Designing a nanobody against a DUF302 domain-containing protein

A histidine, set in a short loop between a helix and a strand, is the most distinctive residue of the site considered here. It belongs to a DUF302 domain-containing protein from Actinomycetes, and the binder is a nanobody (VHH). The structures, and the effect inferred for each mutation, come from computation rather than measurement.

Target sequence: MNSFQMGSWQATLELAEINAPHGFMRYYRSDITAAMAGSPSSWKATQYLMGNHTITERMFRHDPSVMLHAPLRTLLYADPDGDTKLAVDQPSLLFASYDNSRIADVRRELDALLAGLVTLLGGDAPPQLTSRARS

Starting nanobody: DVQLVESGGGLVQAGGSLGLSCAASGTDIEGNFIGWYRQAPGKQREMVATSLVEGMTLYADSAKGRFTISRDNAKNTVYLQMNSLKPEDTAVYYCNYILIREGYPPEQYWGQGTQVTVSS

Folding the sequences together gives this model.
Amino acid sequence: MNSFQMGSWQATLELAEINAPHGFMRYYRSDITAAMAGSPSSWKATQYLMGNHTITERMFRHDPSVMLHAPLRTLLYADPDGDTKLAVDQPSLLFASYDNSRIADVRRELDALLAGLVTLLGGDAPPQLTSRARS
Amino acid sequence: DVQLVESGGGLVQAGGSLGLSCAASGTDIEGNFIGWYRQAPGKQREMVATSLVEGMTLYADSAKGRFTISRDNAKNTVYLQMNSLKPEDTAVYYCNYILIREGYPPEQYWGQGTQVTVSS
Repeated sequence: MNSFQMGSWQATLELAEINAPHGFMRYYRSDITAAMAGSPSSWKATQYLMGNHTITERMFRHDPSVMLHAPLRTLLYADPDGDTKLAVDQPSLLFASYDNSRIADVRRELDALLAGLVTLLGGDAPPQLTSRARS
Repeated sequence: DVQLVESGGGLVQAGGSLGLSCAASGTDIEGNFIGWYRQAPGKQREMVATSLVEGMTLYADSAKGRFTISRDNAKNTVYLQMNSLKPEDTAVYYCNYILIREGYPPEQYWGQGTQVTVSS
């Protein structure tokens, strides 16, 4: 169910609290391997779009152009015989160019949530994601 | 309802081999993450191998070169072939499933576990 169908922001907030309080949700999946089929490339890759628009709104109300970087792109890739890797841009770096202290607070929150997501998906969260958000 | 049933555990001598399987029901594993964790007495549960999507896999360093994960989406089943087993591999092995649906957070499911014992 898409929370945008509820017709009020308060109802949207309540649904987000029920479904994924302070967590990422609403995956879109792009099968990059299939898209590149028949090319000289032998890489395997899948891209997800991950986010939570109720968290993003706390940046959006200050600067709508933050939506250029939301939802977050999350990439899994490997060659057929190589290690699989998880690539995702660090939110605090993505949003660093926005000169607004309230956006800065939210982007650090997103770093911490991303660390949790990486761990859930089987990876090890890089120290950069947790160095300021732990506690 | 999602259910995961492991099988294939048992007692094996060091240097031997063992094959585990995990049959999933109530879900379609295609496009989702499914794999194996293990927990030895007194230790934290750790990832052993995960099939992220068809063709992409993760292995713990301790498993690389010895263990092979594979999946059969048509049978809705994931397999772990364990070769060159060591006493350190003794643990309960759990099937782990991460369901990733559009519009939902990732959802994690576990099986009941199957004991693997490697005698020296």

Numbering is sequential along each chain, not by an antibody scheme. Each candidate is made from the template, the best design so far, and compared with it.

1. The sequence containing F33L, in CDR1, is predicted to bind the target more loosely. Leucine keeps the position hydrophobic but gives up the aromatic ring. Neither this candidate nor the starting design settles into a reliable pose, so contacts cannot explain the difference. F33 stays.

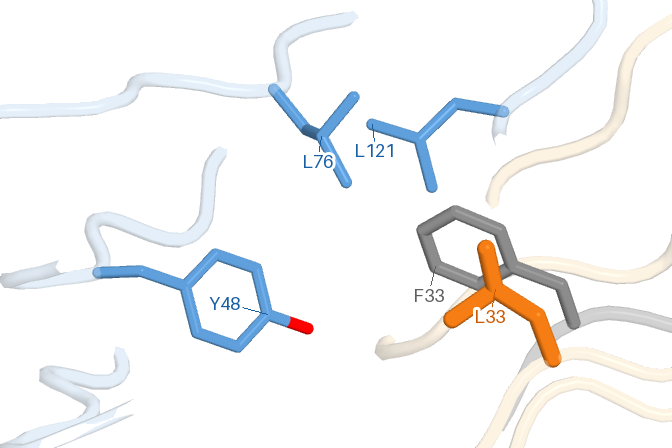
F33L near target Y48, L76 and L121, with the old side chain in gray, the new one in orange and target residues in blue. Throughout, dashed lines are the polar contacts of just the one model drawn; some don't hold up in repeat predictions, and the text doesn't count them.

2. The predicted verdict on P105S, in CDR3, is greatly improved binding. A credible pose now emerges, in which S105 forms a main-chain hydrogen bond with target N19, rests against target A20 and H22, and hydrogen bonds to the backbone of target F24. Serine offers a backbone NH and a hydroxyl, both absent from proline, which plausibly suits the exposed backbone of this target loop. This candidate becomes the template.

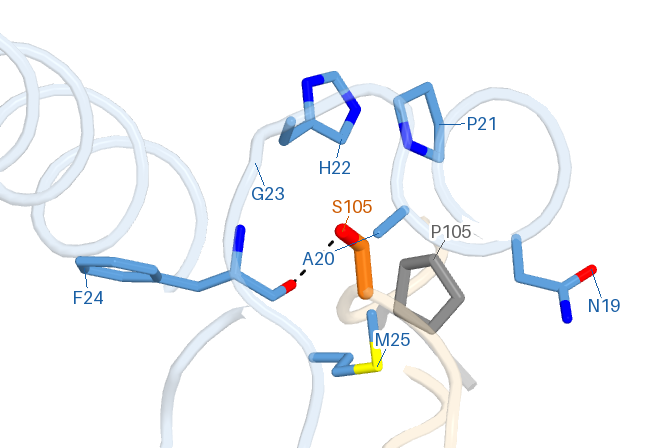
P105S beside the target segment from N19 to M25.

3. The expected effect of S105I on affinity is strongly detrimental. Isoleucine touches target A20 and G23, but the hydrogen bonds to target N19 and F24 disappear. A side chain that branches so near the backbone probably keeps CDR3 from seating against the loop. S105 stays.

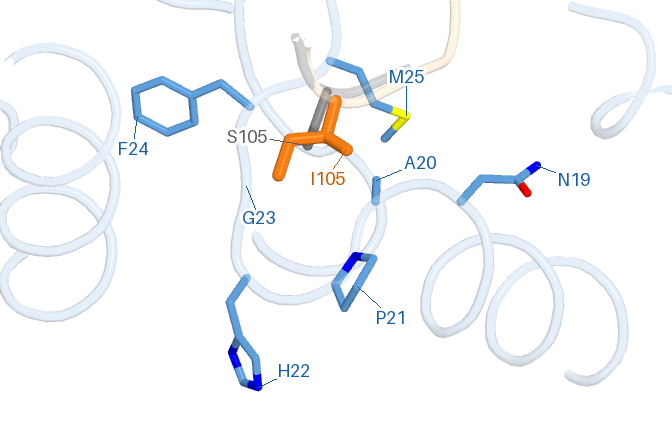
S105I with target N19, A20, H22, G23 and F24.

4. The modelled outcome of S105P/Q108R is a much less stable complex. In CDR3, R108 keeps glutamine's packing on target L120 and adds a hydrogen bond to its backbone, while P105 merely leans on target N19 and A20, without serine's hydrogen bonds. Candidate 2 makes proline the likelier cause, though arginine's own effect is not isolated. Neither mutation is kept.

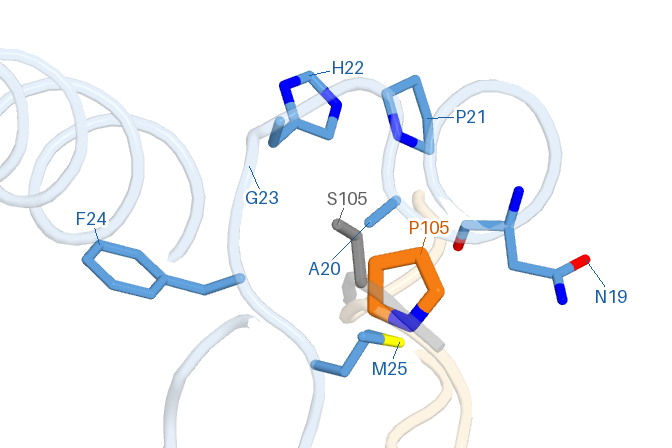
S105P, from S105P/Q108R, with target residues N19 to M25.

5. Variant G31T/L52Y shows a predicted gain in affinity. In CDR1, threonine packs against target R29, which glycine only grazes. In CDR2, tyrosine keeps leucine's contact with target T84, extends to target L76 and hydrogen bonds to the backbone of target L121. A ring with a polar tip seems well suited to a hydrophobic patch bordered by accessible backbone. Binder T57 also gains a main-chain hydrogen bond with target T84, and binder F33 meets target Y48. This comparison cannot divide the credit, and both mutations enter the template.

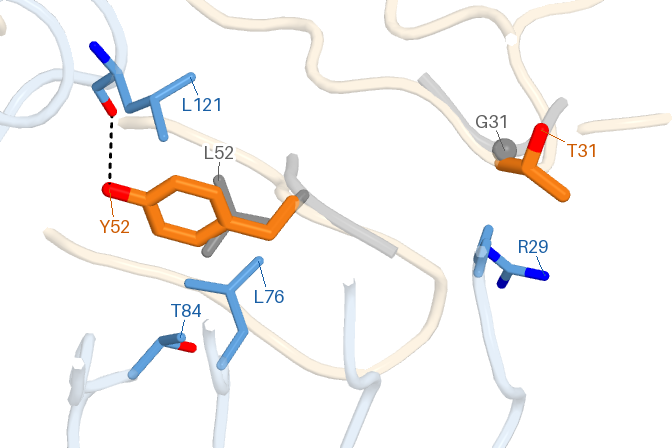
G31T/L52Y with target R29, L76, T84 and L121.

6. With Y104G/P106V in CDR3, the template is predicted to remain by far the better binder. G104 keeps the main-chain hydrogen bond with target R26 but loses tyrosine's packing on target N19. P106 sits against a hydrophobic cluster of target M50, L117, L120 and L121, whereas V106 leaves it and forms a backbone bond with target F24. The bond between binder S105 and target N19 also goes. The loop appears to shift, and either mutation could be responsible.

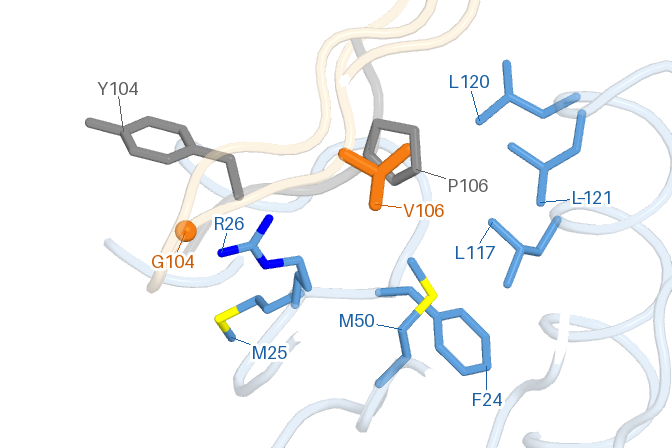
Y104G/P106V with target F24, R26, M50, L117, L120 and L121.

7. The sequence containing V53E/I100T is predicted to bind about as tightly as the template. In CDR2, valine hardly reaches target T46, while glutamate hydrogen bonds to it and forms a salt bridge with target R29. In CDR3, threonine still hydrogen bonds to target R26 but gives up isoleucine's packing on target R26 and Y48. A gain and a loss may cancel, or both may be small. Neither mutation is carried forward.

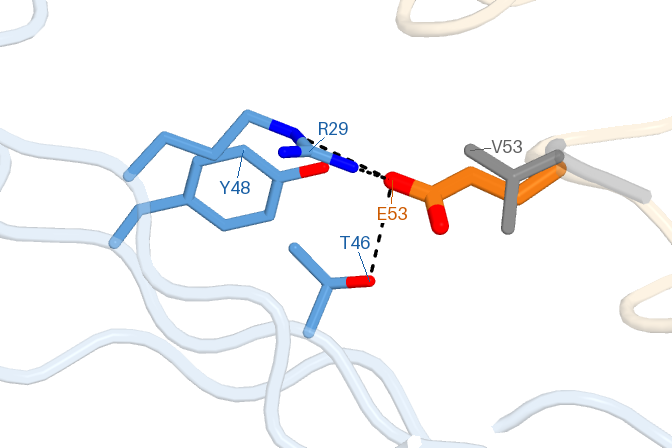
V53E, from V53E/I100T, with target R29, T46 and Y48.

8. The computed verdict on S105P, now alone, is sharply reduced binding. Proline again contacts target N19 and A20 while losing the hydrogen bonds to target N19 and F24. The mutation is thus unfavorable without Q108R, and even with T31 and Y52 in place. S105 stays.

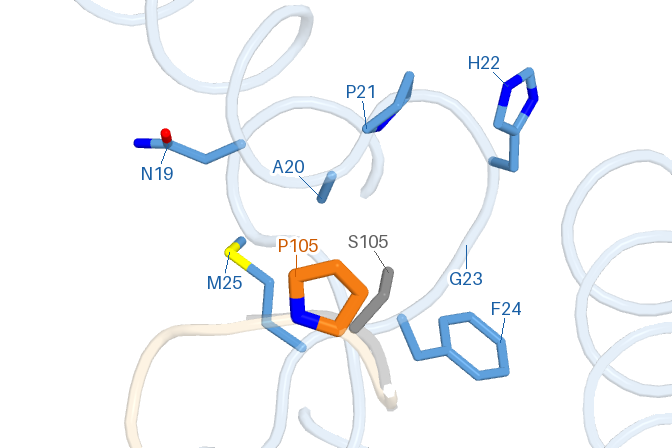
S105P against the target segment from N19 to M25.

9. The expected effect of P106M on affinity is detrimental. Methionine reaches the same target residues as proline, M50, L117, L120 and L121, so hydrophobic contact alone seems insufficient. Next door, binder S105 loses its bond to target F24, suggesting that the proline ring also holds CDR3 in shape. P106 stays.

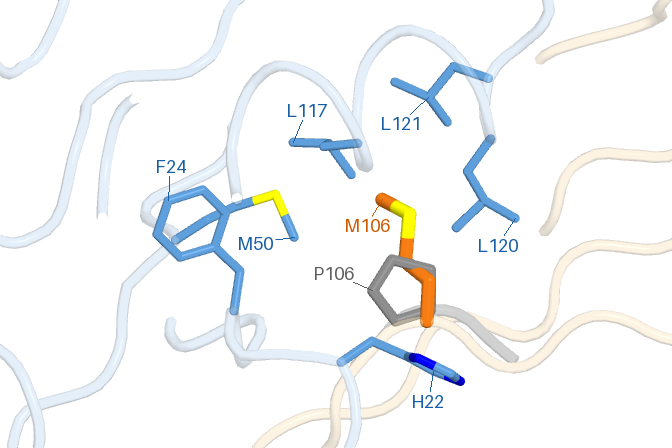
P106M among target M50, L117, L120 and L121.

10. In the model, Y104N destabilizes the complex. Asparagine preserves both the packing on target N19 and the main-chain bond with target R26, so the local contacts do not explain the result. Elsewhere, binder E102 gains a salt bridge with target R26 but leaves target F4, and binder I100 leaves target Y48. The large ring may help position the rest of the loop. Y104 stays.

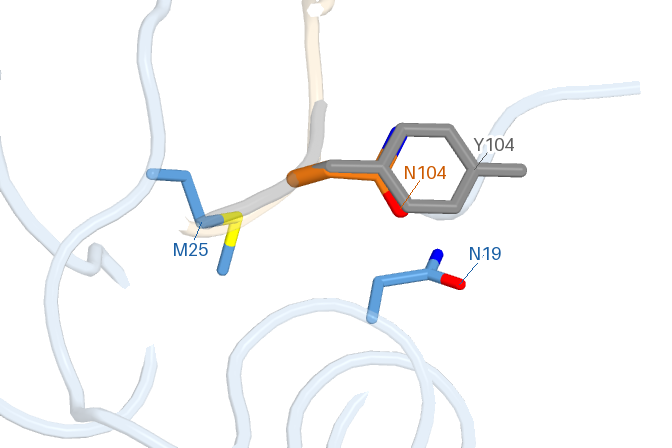
Y104N near target N19 and M25.

11. Variant Y104S shows a predicted loss in affinity. Serine holds the backbone bond with target R26 but no longer packs on target N19, and binder I100 and E102 again lose their contacts with target Y48 and F4. Both small polar replacements fall short, which suggests that tyrosine's bulk matters. The template is unchanged.

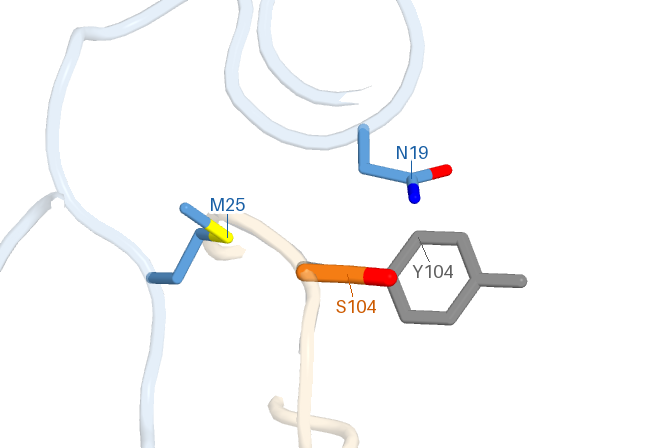
Y104S near target N19 and M25.

12. With Y59F in CDR2, the candidate is expected to roughly match the template. Either ring only brushes target D83, so the hydroxyl at this peripheral position appears to contribute little. Y59 is retained.

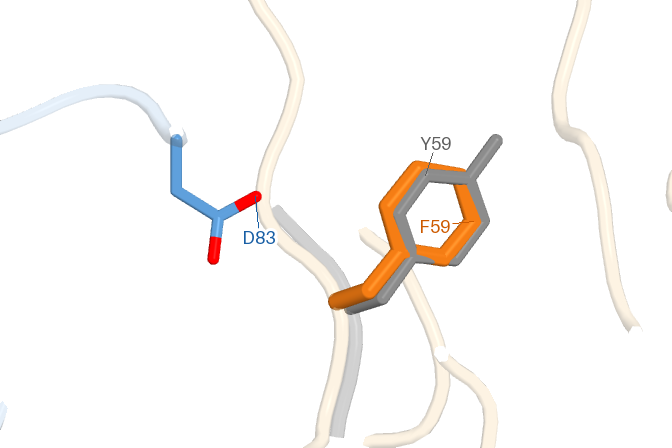
Y59F next to target D83.

13. The sequence containing T57H/I98G is predicted to bind far more loosely, and it has no dependable pose. In the template, T57 of CDR2 hydrogen bonds through the backbone with target T84, and I98 of CDR3 lies at the fringe of target L120 and L121. Histidine might disturb the pairing, or glycine might loosen the base of CDR3, but the two effects cannot be separated. Both mutations are dropped.

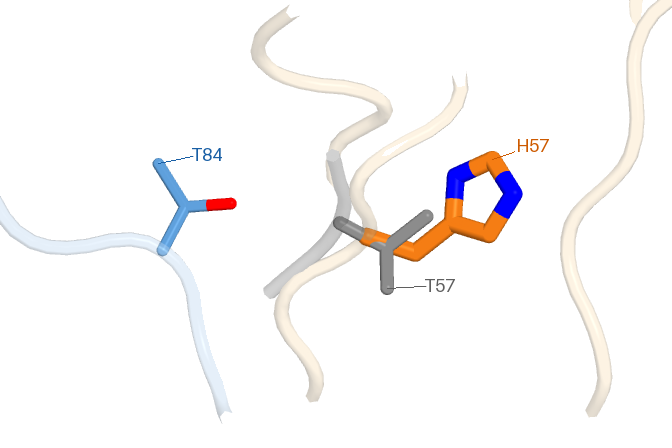
T57H, from T57H/I98G, near target T84, with the variant superimposed on the template's pose.

14. The predicted verdict on S105Y is essentially unchanged binding. Tyrosine keeps the main-chain bond with target N19 and the contacts with target A20 and H22. It trades the hydrogen bond to target F24 for packing on target F24, L117 and L120. Size alone therefore seems no obstacle: serine and tyrosine share the bond to target N19, which isoleucine and proline lack. With no clear gain, S105 stays.

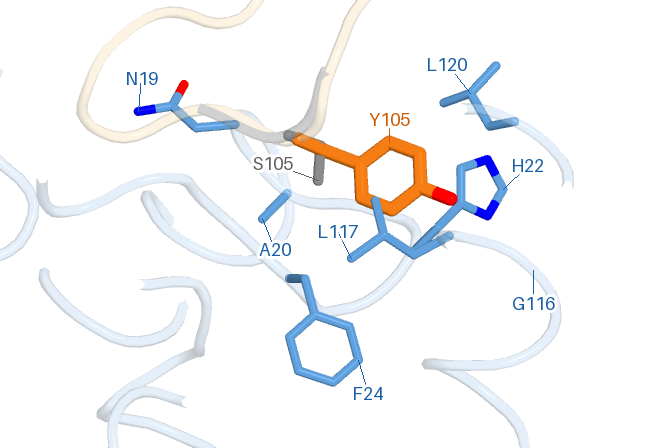
S105Y with target N19, A20, H22, F24, L117 and L120.

15. The expected effect of E102W, in CDR3, is detrimental to affinity. Glutamate rests on target F4, whereas tryptophan packs on target M1 and Y27 and hydrogen bonds to the latter's backbone. These new contacts do not explain the decline, although losing a negative charge near target R26 may play a part. E102 stays.

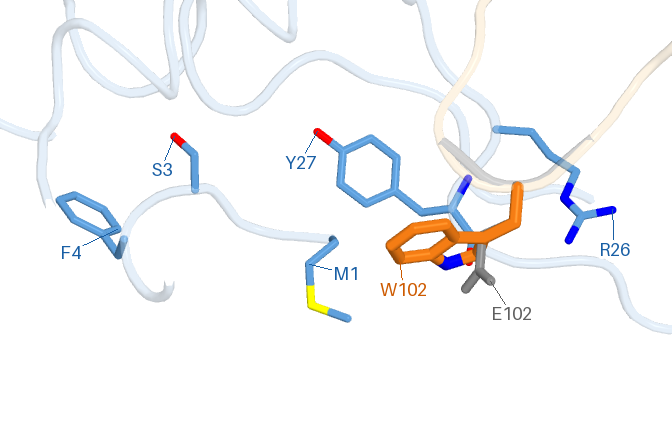
E102W with target M1, F4, R26 and Y27.

16. The modelled outcome of P106S is a less stable complex. Serine only skims target H22, F24, L117 and L120, in place of proline's close packing on the hydrophobic cluster. As with methionine, binder S105 loses its bond to target F24. A small polar residue probably supplies neither the nonpolar surface nor the rigidity, and P106 stays.

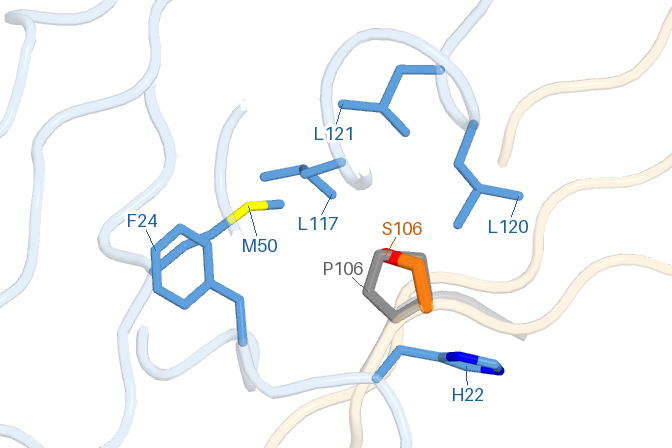
P106S with target H22, F24, M50, L117, L120 and L121.

17. Variant Y52I shows a computed loss in affinity. Isoleucine still packs on target L76 and T84 but makes no hydrogen bond to the backbone of target L121, and binder P106 also slips off that residue. This supports a role for tyrosine's reach and polar tip in candidate 5, while leaving the share of T31 unknown. Y52 stays.

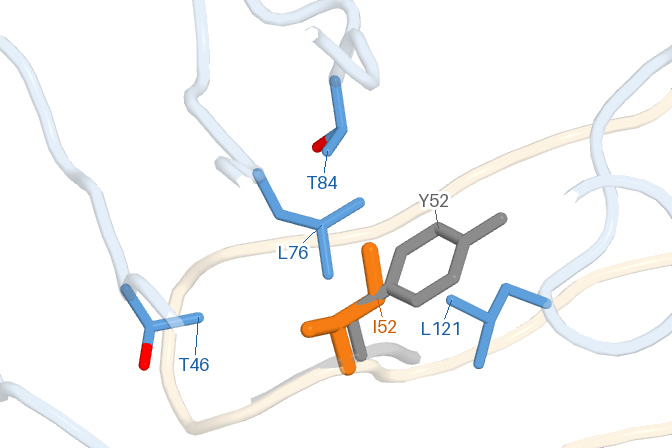
Y52I with target L76, T84 and L121.

18. With P106G, the template is predicted to remain much the better binder. Glycine removes the ring that packs on target M50, L117, L120 and L121, and no trustworthy pose is found. Lost packing and added flexibility together could explain why it fares worse than methionine or serine. P106 stays.

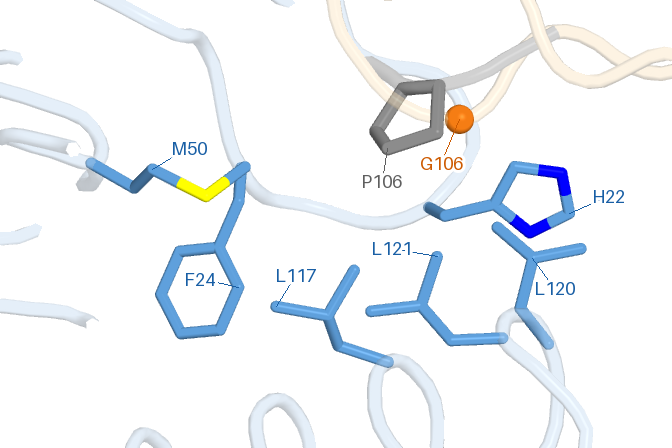
P106G with target M50, L117, L120 and L121.

The best design overall is candidate 5, carrying G31T/L52Y/P105S. It is predicted to bind far better than the starting nanobody, though confidence in its interface is only moderate.

Final nanobody: DVQLVESGGGLVQAGGSLGLSCAASGTDIETNFIGWYRQAPGKQREMVATSYVEGMTLYADSAKGRFTISRDNAKNTVYLQMNSLKPEDTAVYYCNYILIREGYSPEQYWGQGTQVTVSS

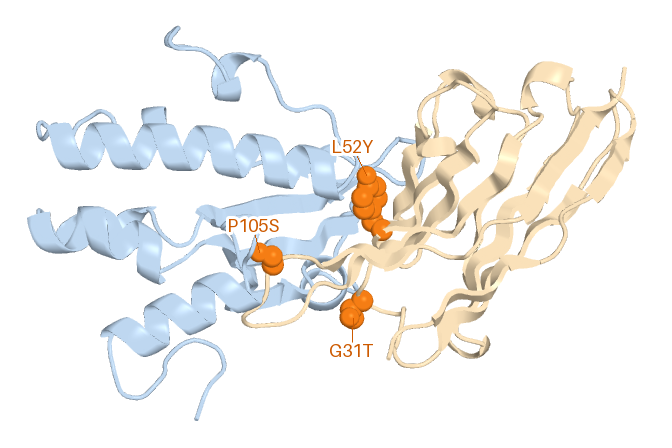
The whole final complex, with the target in pale blue, the binder in pale orange and the side chains changed by G31T/L52Y/P105S as orange spheres.

The predictions favor a binder whose CDR3 pairs with the target's backbone: binder G103 and Y104 with target R26, and binder S105 with target N19. At binder position 105 they favor a residue that preserves this pairing, serine or tyrosine, over proline or isoleucine. At 106 they favor proline, rigid and nonpolar, against target M50, L117, L120 and L121. At 104, tyrosine is preferred to small polar residues.

In CDR2 the predictions favor tyrosine at 52, packing on target L76 and T84 while bonding to the backbone of target L121. In CDR1, F33 is preferred to leucine, and in the final model it lies on target Y48, L76 and L121. Binder T31 on target R29, binder M56 and T57 against target T84, and a salt bridge from framework K64 to target D83 add to the modelled interface, although none is tested alone. Binder position 59 accepts either tyrosine or phenylalanine. The changes to avoid, by these predictions, are those that break CDR3's backbone pairing, replace P106, shrink Y52 or Y104, put tryptophan at 102, or combine T57H with I98G.